Reading a minibinder's interface with a Bacteroides FISUMP domain

The target, from a Bacteroides FISUMP domain-containing protein: MAFFFLGGCTKEEDADPKSTGVLINGVIWAKSNLDKTGIFATKPEEYGMFYQWNRKMAWSNISEISDWDISDEQGDVWTNENDPCPKGWRVPTNTEFETLANENKVSYEWMDNRQGALFTDKITGASIFFPASGLRQSLVTNVGNLGFYWSSSATDGNGYYMSITNYRFYPNYYGSRSYGFSVRCVLDR

The starting design, a 65-residue minibinder: MSEEYKINDKGFDKYYKQLKAELKELIKKATPEQKKILKEVQKLTGFDFLVKASKLMKAFKELEQ

This is the structural model for those sequences.
Amino acid sequence: MAFFFLGGCTKEEDADPKSTGVLINGVIWAKSNLDKTGIFATKPEEYGMFYQWNRKMAWSNISEISDWDISDEQGDVWTNENDPCPKGWRVPTNTEFETLANENKVSYEWMDNRQGALFTDKITGASIFFPASGLRQSLVTNVGNLGFYWSSSATDGNGYYMSITNYRFYPNYYGSRSYGFSVRCVLDR
Amino acid sequence: MSEEYKINDKGFDKYYKQLKAELKELIKKATPEQKKILKEVQKLTGFDFLVKASKLMKAFKELEQ
Repeated sequence: MAFFFLGGCTKEEDADPKSTGVLINGVIWAKSNLDKTGIFATKPEEYGMFYQWNRKMAWSNISEISDWDISDEQGDVWTNENDPCPKGWRVPTNTEFETLANENKVSYEWMDNRQGALFTDKITGASIFFPASGLRQSLVTNVGNLGFYWSSSATDGNGYYMSITNYRFYPNYYGSRSYGFSVRCVLDR
Repeated sequence: MSEEYKINDKGFDKYYKQLKAELKELIKKATPEQKKILKEVQKLTGFDFLVKASKLMKAFKELEQ
């Protein structure tokens, strides 16, 4: 990292990277997935825990759950009461995921050795990593091959989400609110 | 019983439509042996389709380099 206006002189800017996030095409993204409610995973490669749409209960990325709740949440947005992100952060909107799809400003690269996707701001060179954390219902599946990330936006009784694959990503698909997907928080400005 | 067994999601239908169109174009360039593999992938549904179709699309794109 270049400290051109700091000259690399201080230790304060080396504090927890999650406290500031990474700016990519106008949105500040957390550096790692949400783990337990209100807590970021320690490393960018860690899958974190899974969440159903508009619910703040965190589900393990390894446990089997025999009676997965398939009931639907209602409403058009993820409510503040159910937002699992730490204070100062929130679940991203669909519009915010769509900012990653501007090929003039953001590049997408699948990292085989990390099994996930790297998004890089083409102007600044800053980057964020989204692991292919899979998804869950009763079982966790597709780990290392797919990643699914909830947005707070909804349509037709579904939640919008971003999916990542080794070929490309899809920022604006939607599906059943009962899926357990990852959450990558954004800074709540 | 898992929701995965009954994938009838409108969002998935959009995935299938986009990726299926790309597979059709790839099949036009494919050798007879490659066409057999691609046609088997076209029969898949759900996340199995998304995974295997994406890997094939990337592999063929890299061979064009």

The site is made of strands and loops rich in tyrosine. The binder's opening loop and helix 1 lie along the target's Tyr170, Tyr173 and Tyr174, while helix 3 covers Leu146 and Phe148 and reaches Tyr167. Every structure and outcome here is a computed prediction, untested by experiment. Each variant is built on the running best and compared with it; mutated residues are always the binder's, and their contact partners the target's.

1. Is Asp9→Glu + Gln18→Ala + Phe47→Ile + Ser54→Asp predicted to bind worse? Asp9 hydrogen-bonds to Ser176's backbone and Gln18 to Tyr173, Phe47 sits against Leu135, Asn142, Leu146 and Phe148, and Ser54 grazes Thr165 through Tyr167. Yes, far worse, the prediction says. No reliable placement emerges. Shrinking Phe47 and putting a charge beside the interface could both hurt.

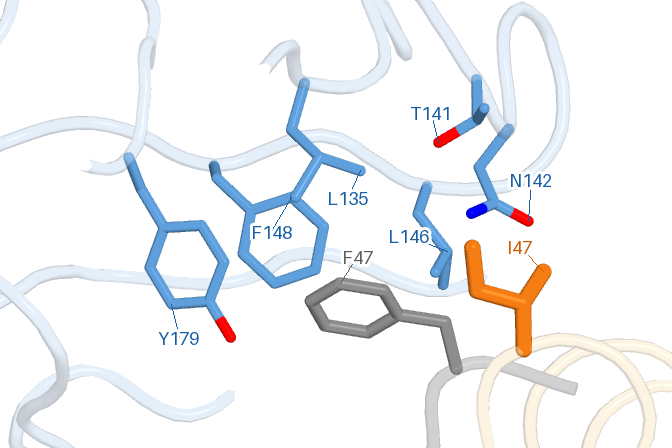
Phe47→Ile near the target's Leu135, Leu146 and Phe148, overlaid on the earlier pose, with the old side chain gray, the new one orange and target residues blue. Only one of the repeated predictions is pictured each time, with dashes for its possible hydrogen bonds; the description keeps to bonds found in a majority of the models.

2. Does Ile7→His + Glu22→Ser + Leu50→Ile + Met57→Ile bring a gain in computed affinity? Ile7 brushes Tyr179, Glu22 forms a salt bridge with Arg168, Leu50 rests on Leu146 and Thr165, and Met57 on Tyr167. No, predicted affinity drops sharply. The pose is uncertain, but serine cannot make a salt bridge, and beta-branched isoleucine may suit helix 3 less well.

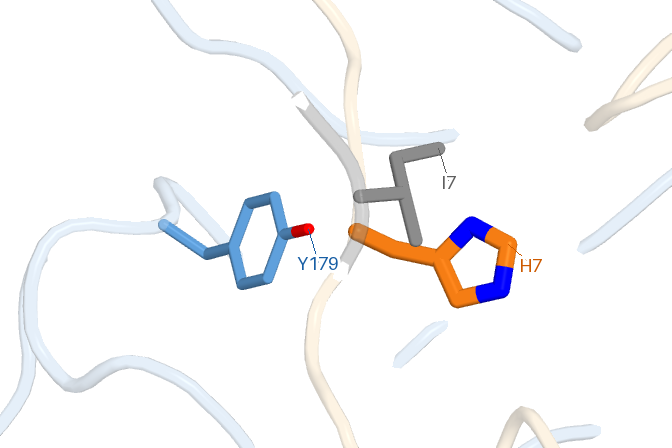
Ile7→His beside the target's Tyr179.

3. Would you keep Asp9→Glu + Tyr15→Arg + Gln18→Phe + Lys61→Ala or drop it? Besides the hydrogen bonds of Asp9 and Gln18, this involves Tyr15, which bonds to Ser163 and nestles against Tyr170 and Tyr173, and Lys61, which leans on Tyr167. Drop it; predicted binding suffers badly. The binder finds no convincing position. One suspect is arginine's charge in a largely aromatic pocket.

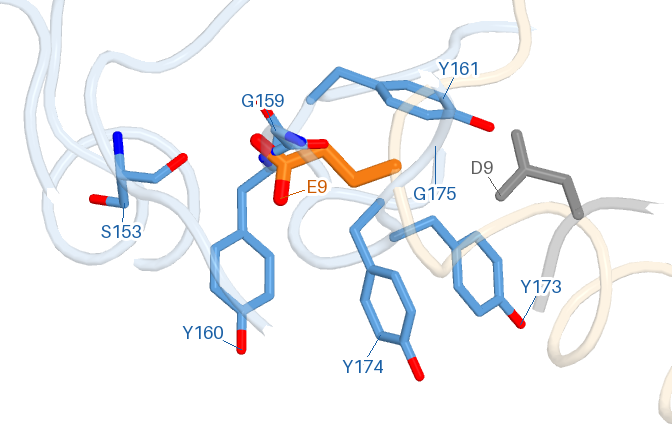
Asp9→Glu, overlaid on the earlier pose, near the target's Tyr161, Tyr174 and Gly175.

4. Is the effect of Lys10→Arg + Leu50→Phe on modelled affinity positive, negative or null? Lys10 lies against Tyr174, and Leu50 against Leu146 and Thr165. Negative, by prediction. Arg10 keeps its partner, but Phe50 meets Tyr170 and Tyr173 instead. The ring may fit poorly where leucine sat, although the arginine could share the blame.

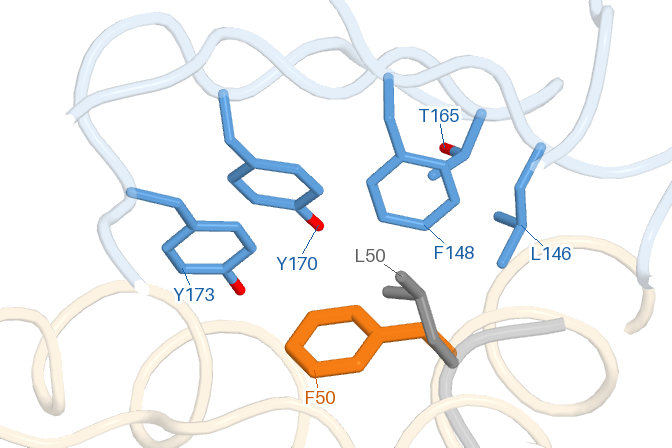
Leu50→Phe among the target's Leu146, Thr165, Tyr170 and Tyr173.

5. Is Leu19→Ile + Glu22→Leu expected to bind worse? Leu19 touches Tyr167, and Glu22 pairs with Arg168. Yes, it is predicted to be much worse. No trustworthy pose appears. As in variant 2, Arg168 is denied its acidic partner, a plausible cost, though reshaping position 19 may matter too.

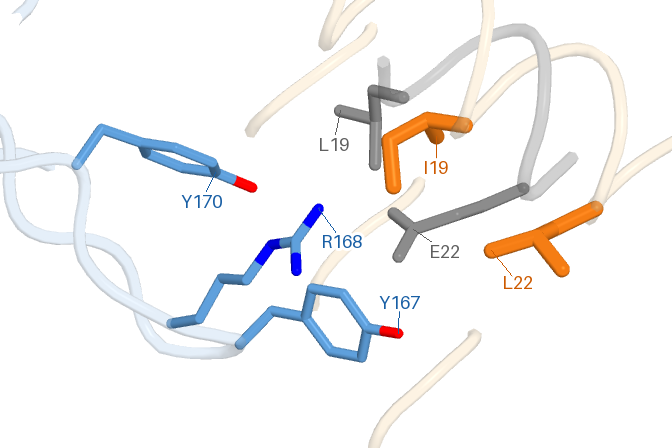
Leu19→Ile + Glu22→Leu near the target's Tyr167, Arg168 and Tyr170.

6. Does Asp9→Gly + Phe12→Tyr gain predicted affinity? Asp9 contacts Gly175 and bonds to Ser176's backbone, while Phe12 skims Tyr161, Tyr174 and Tyr179. No, it reduces computed affinity. The binder shifts, leaving Tyr12 against Tyr173 and Gly9 just brushing Tyr174. New contacts elsewhere, including a Glu22 hydrogen bond to Tyr167, do not compensate. Glycine may loosen the loop as well as removing an anchor.

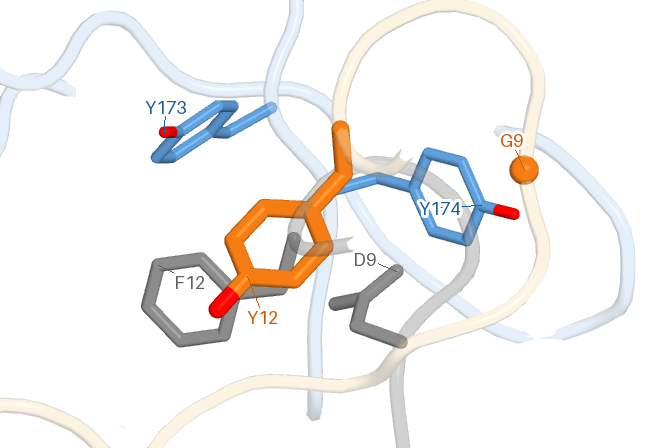
Phe12→Tyr + Asp9→Gly near the target's Tyr173 and Tyr174, with the old binder laid onto the new pose.

7. Should Ile7→Leu + Lys58→Leu be kept or dropped? Ile7 only grazes Tyr179, whereas Lys58 forms a salt bridge with Asp112 and lies along Asn166 and Tyr167. Drop it; modelled binding is far weaker. The placement is unreliable. Losing lysine's reach and polar tip seems the likelier cause, but neither mutation is tested alone.

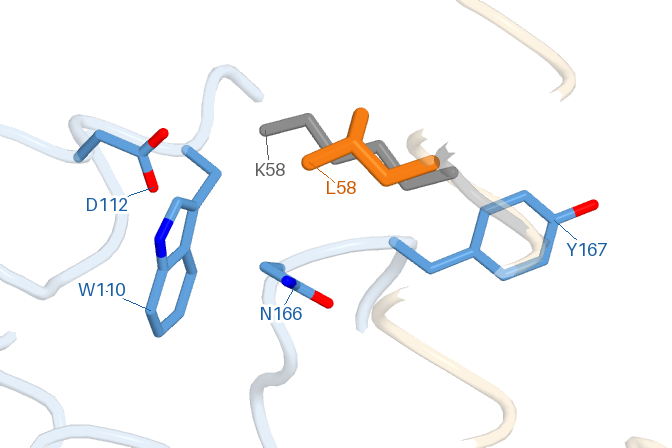
Lys58→Leu near the target's Asp112, Asn166 and Tyr167.

8. What does Lys10→Leu + Tyr15→Asn + Leu19→Met + Glu22→Asp do to computed affinity? The old residues line helix 1, meeting Tyr174, the Ser163 pocket, Tyr167 and Arg168 respectively. The predicted effect is negative. With no dependable pose, we can only infer that asparagine underfills the pocket, or that aspartate keeps the charge but lacks the reach.

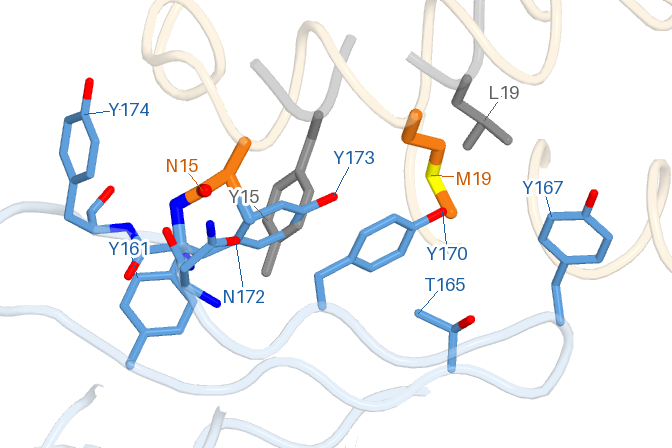
Tyr15→Asn + Leu19→Met near the target's Tyr167, Tyr170 and Tyr173.

9. Is Gly11→Asp + Tyr15→Trp predicted to bind worse? Gly11 makes a backbone-to-backbone hydrogen bond with Tyr174, and Tyr15 sits among Ser163, Tyr170 and Tyr173. No, modelled binding is about equal. The pose shifts: Trp15 additionally reaches Leu146, Phe148 and Thr165, and Asp11 bonds to Tyr179 and Ser176's backbone. The binder's Asp9 loses its own hold on Ser176, so gains and losses may cancel. The starting design remains the running best.

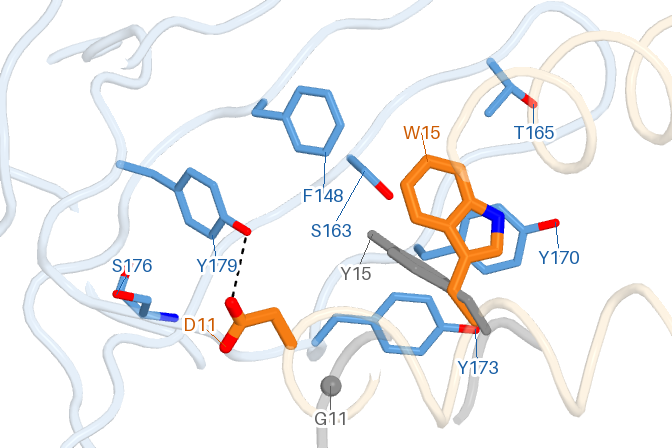
Tyr15→Trp + Gly11→Asp among the target's Phe148, Tyr170, Tyr173, Ser176 and Tyr179.

10. Is Lys14→Arg + Lys55→Leu expected to be a gain-of-affinity pair? Lys14 rests on Tyr173, and Lys55 hydrogen-bonds to Asn145. No, predicted affinity falls. The geometry is uncertain, but leucine's side chain cannot make that hydrogen bond, which looks a bigger change than exchanging one positive residue for another.

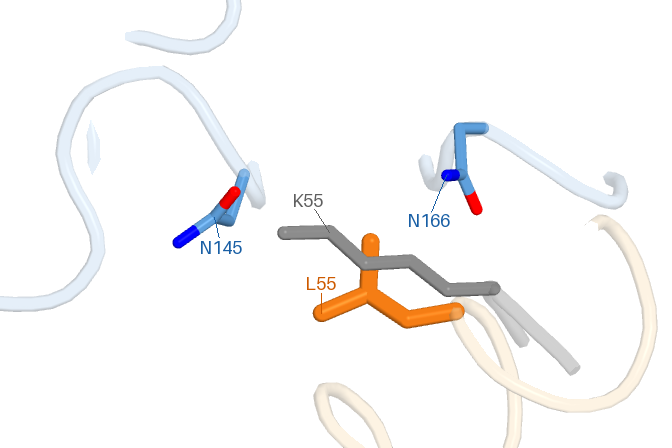
Lys55→Leu beside the target's Asn145 and Asn166.

11. Would you keep Glu3→Val + Glu4→Ile + Lys10→Pro + Tyr15→Met or drop it? Glu3 has no lasting contact, Glu4's backbone bonds to Gln137, Lys10 touches Tyr174, and Tyr15 fills the pocket by Ser163. Keep it; predicted binding improves, making this the running best. Val3 and Ile4 make no stable contacts, and Pro10 stays against Tyr174. Met15 gives up the Ser163 hydrogen bond but keeps the packing and adds Tyr161, which the binder's Phe12 now also presses against. Proline may steady the start of helix 1, and flexible methionine may mold to the rings; their shares cannot be separated.

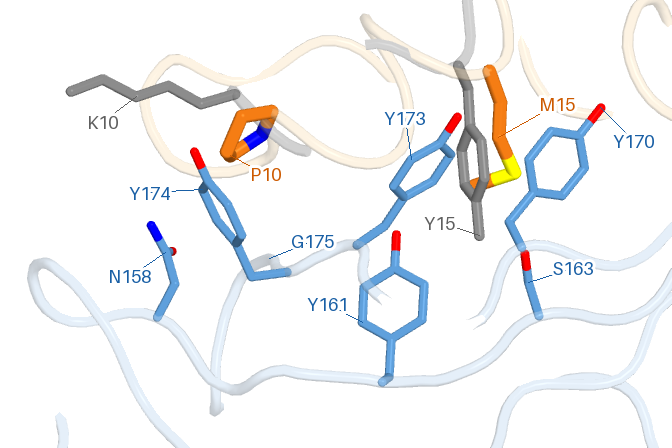
Tyr15→Met + Lys10→Pro among the target's Tyr161, Tyr170, Tyr173 and Tyr174.

12. Is the computed effect of Lys6→Leu + Lys14→Met + Phe47→Met + Ser54→Thr positive, negative or null? Lys6 brushes Tyr179, Lys14 lies on Tyr173, Phe47 covers the patch around Leu146 and Phe148, and Ser54 grazes Thr165 through Tyr167. Strongly negative, in the prediction. The binder has no well-defined position. As in variant 1, both Phe47 and Ser54 change, so a lost ring or crowding at position 54 could be responsible.

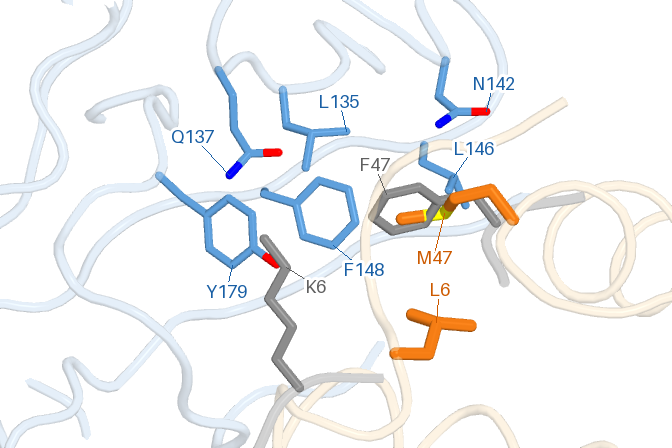
Phe47→Met + Lys6→Leu near the target's Leu135, Leu146, Phe148 and Tyr179.

13. Is Tyr5→Lys + Met57→Leu expected to bind worse? Tyr5 has no consistent partner, and Met57 leans on Tyr167. No, it is predicted to bind better, and both mutations join the running best. Lys5 reaches the target's Ile70, and Leu57 holds on to Tyr167. The binder's Asp9 and Phe12 backbone gain hydrogen bonds to Tyr161, and Glu22 to Tyr167, while Phe12 loses packing. Leucine may offer a firmer nonpolar surface that, unlike isoleucine, suits a helix, but the gain could come from either mutation.

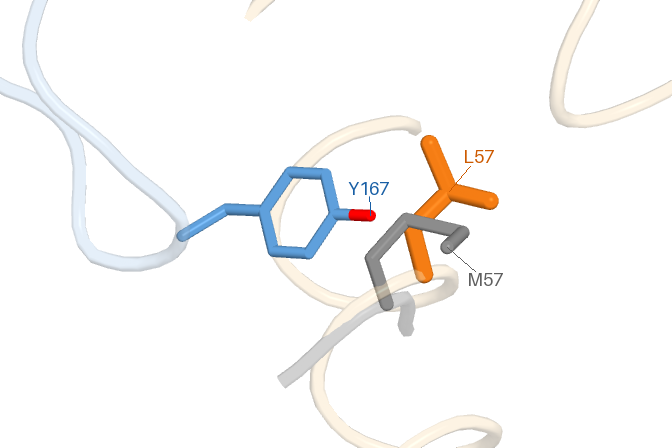
Met57→Leu against the target's Tyr167.

14. Does Ile4→Asn + Gln18→Glu gain modelled affinity? Ile4 makes no steady contact, and Gln18 by now only skims Arg168, Tyr170 and Tyr173. Yes, predicted affinity improves, and this becomes the running best. Asn4 settles against Gln137 and Leu139, bonding to the backbone of Ser138 and Leu139, and Glu18 restores the hydrogen bond to Tyr173. The binder's Ser2 also bonds to the target's Glu64, and Lys5's backbone to Gln137. The amide probably pins down the opening loop, while the carboxylate is a good acceptor for a tyrosine hydroxyl.

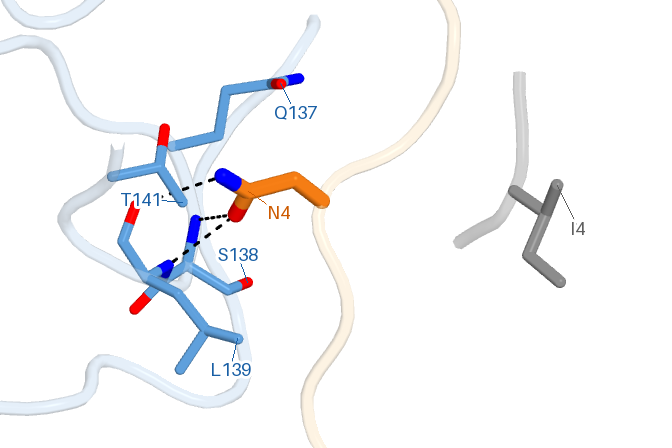
Ile4→Asn beside the target's Gln137, Ser138 and Leu139, with the old binder laid onto the new pose.

15. Keep or drop Phe12→Met + Glu18→Lys + Phe47→Gly + Leu57→Asn? Phe12's backbone bonds to Tyr161 and Glu18 to Tyr173, Phe47 covers Leu135, Leu146 and Phe148, and Leu57 meets Tyr167. Drop it; predicted binding suffers severely. No credible pose remains. Glycine presumably empties the hydrophobic patch and weakens helix 3, while the charge reversal and polar Asn57 may add to the damage.

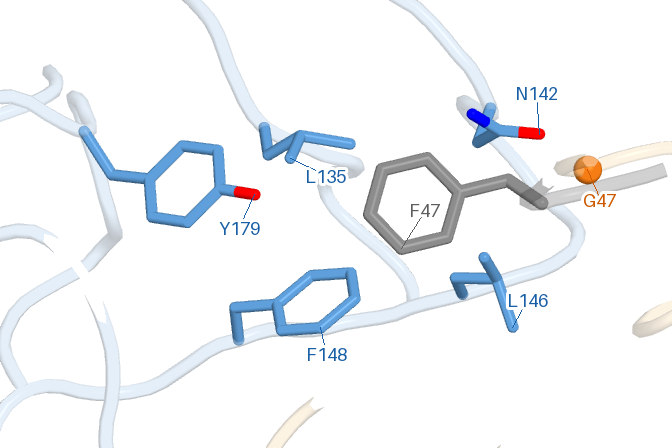
Phe47→Gly, overlaid on the earlier pose, near the target's Leu135, Leu146 and Phe148.

The best design overall is variant 14, with a confidently modelled interface and far better predicted binding than the start: MSVNKKINDPGFDKMYKELKAELKELIKKATPEQKKILKEVQKLTGFDFLVKASKLLKAFKELEQ

It carries Glu3→Val + Glu4→Asn + Tyr5→Lys + Lys10→Pro + Tyr15→Met + Gln18→Glu + Met57→Leu.

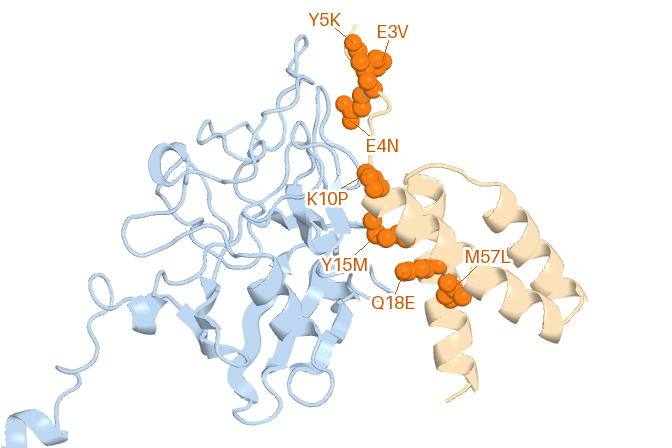
The whole final complex, with the target pale blue, the binder pale orange and side chains that differ from the start as orange spheres.

So what does this target want? With mutations always arriving in groups, the lessons are inferences, but the predictions favor nonpolar packing edged by hydrogen bonds. On the binder, that means Phe47 and Leu50 over the target's Leu146 patch, methionine or an aromatic at position 15 among the tyrosines, and leucines at 19 and 57 against Tyr167.

Around these, they favor an amide at position 4 for the target's Ser138 and Leu139 backbone, Asp9 for Tyr161 and Tyr179, and Pro10 and Gly11 close to Tyr174. Glutamates at 18 and 22 suit Tyr173 and Arg168, and lysines at 55 and 58 suit Asn145 and Asn166.

They argue against giving up the ring at 47, adding one at 50, placing a charged or small polar residue at 15, shortening or neutralizing Glu22, and replacing Lys55 or Lys58 with leucine.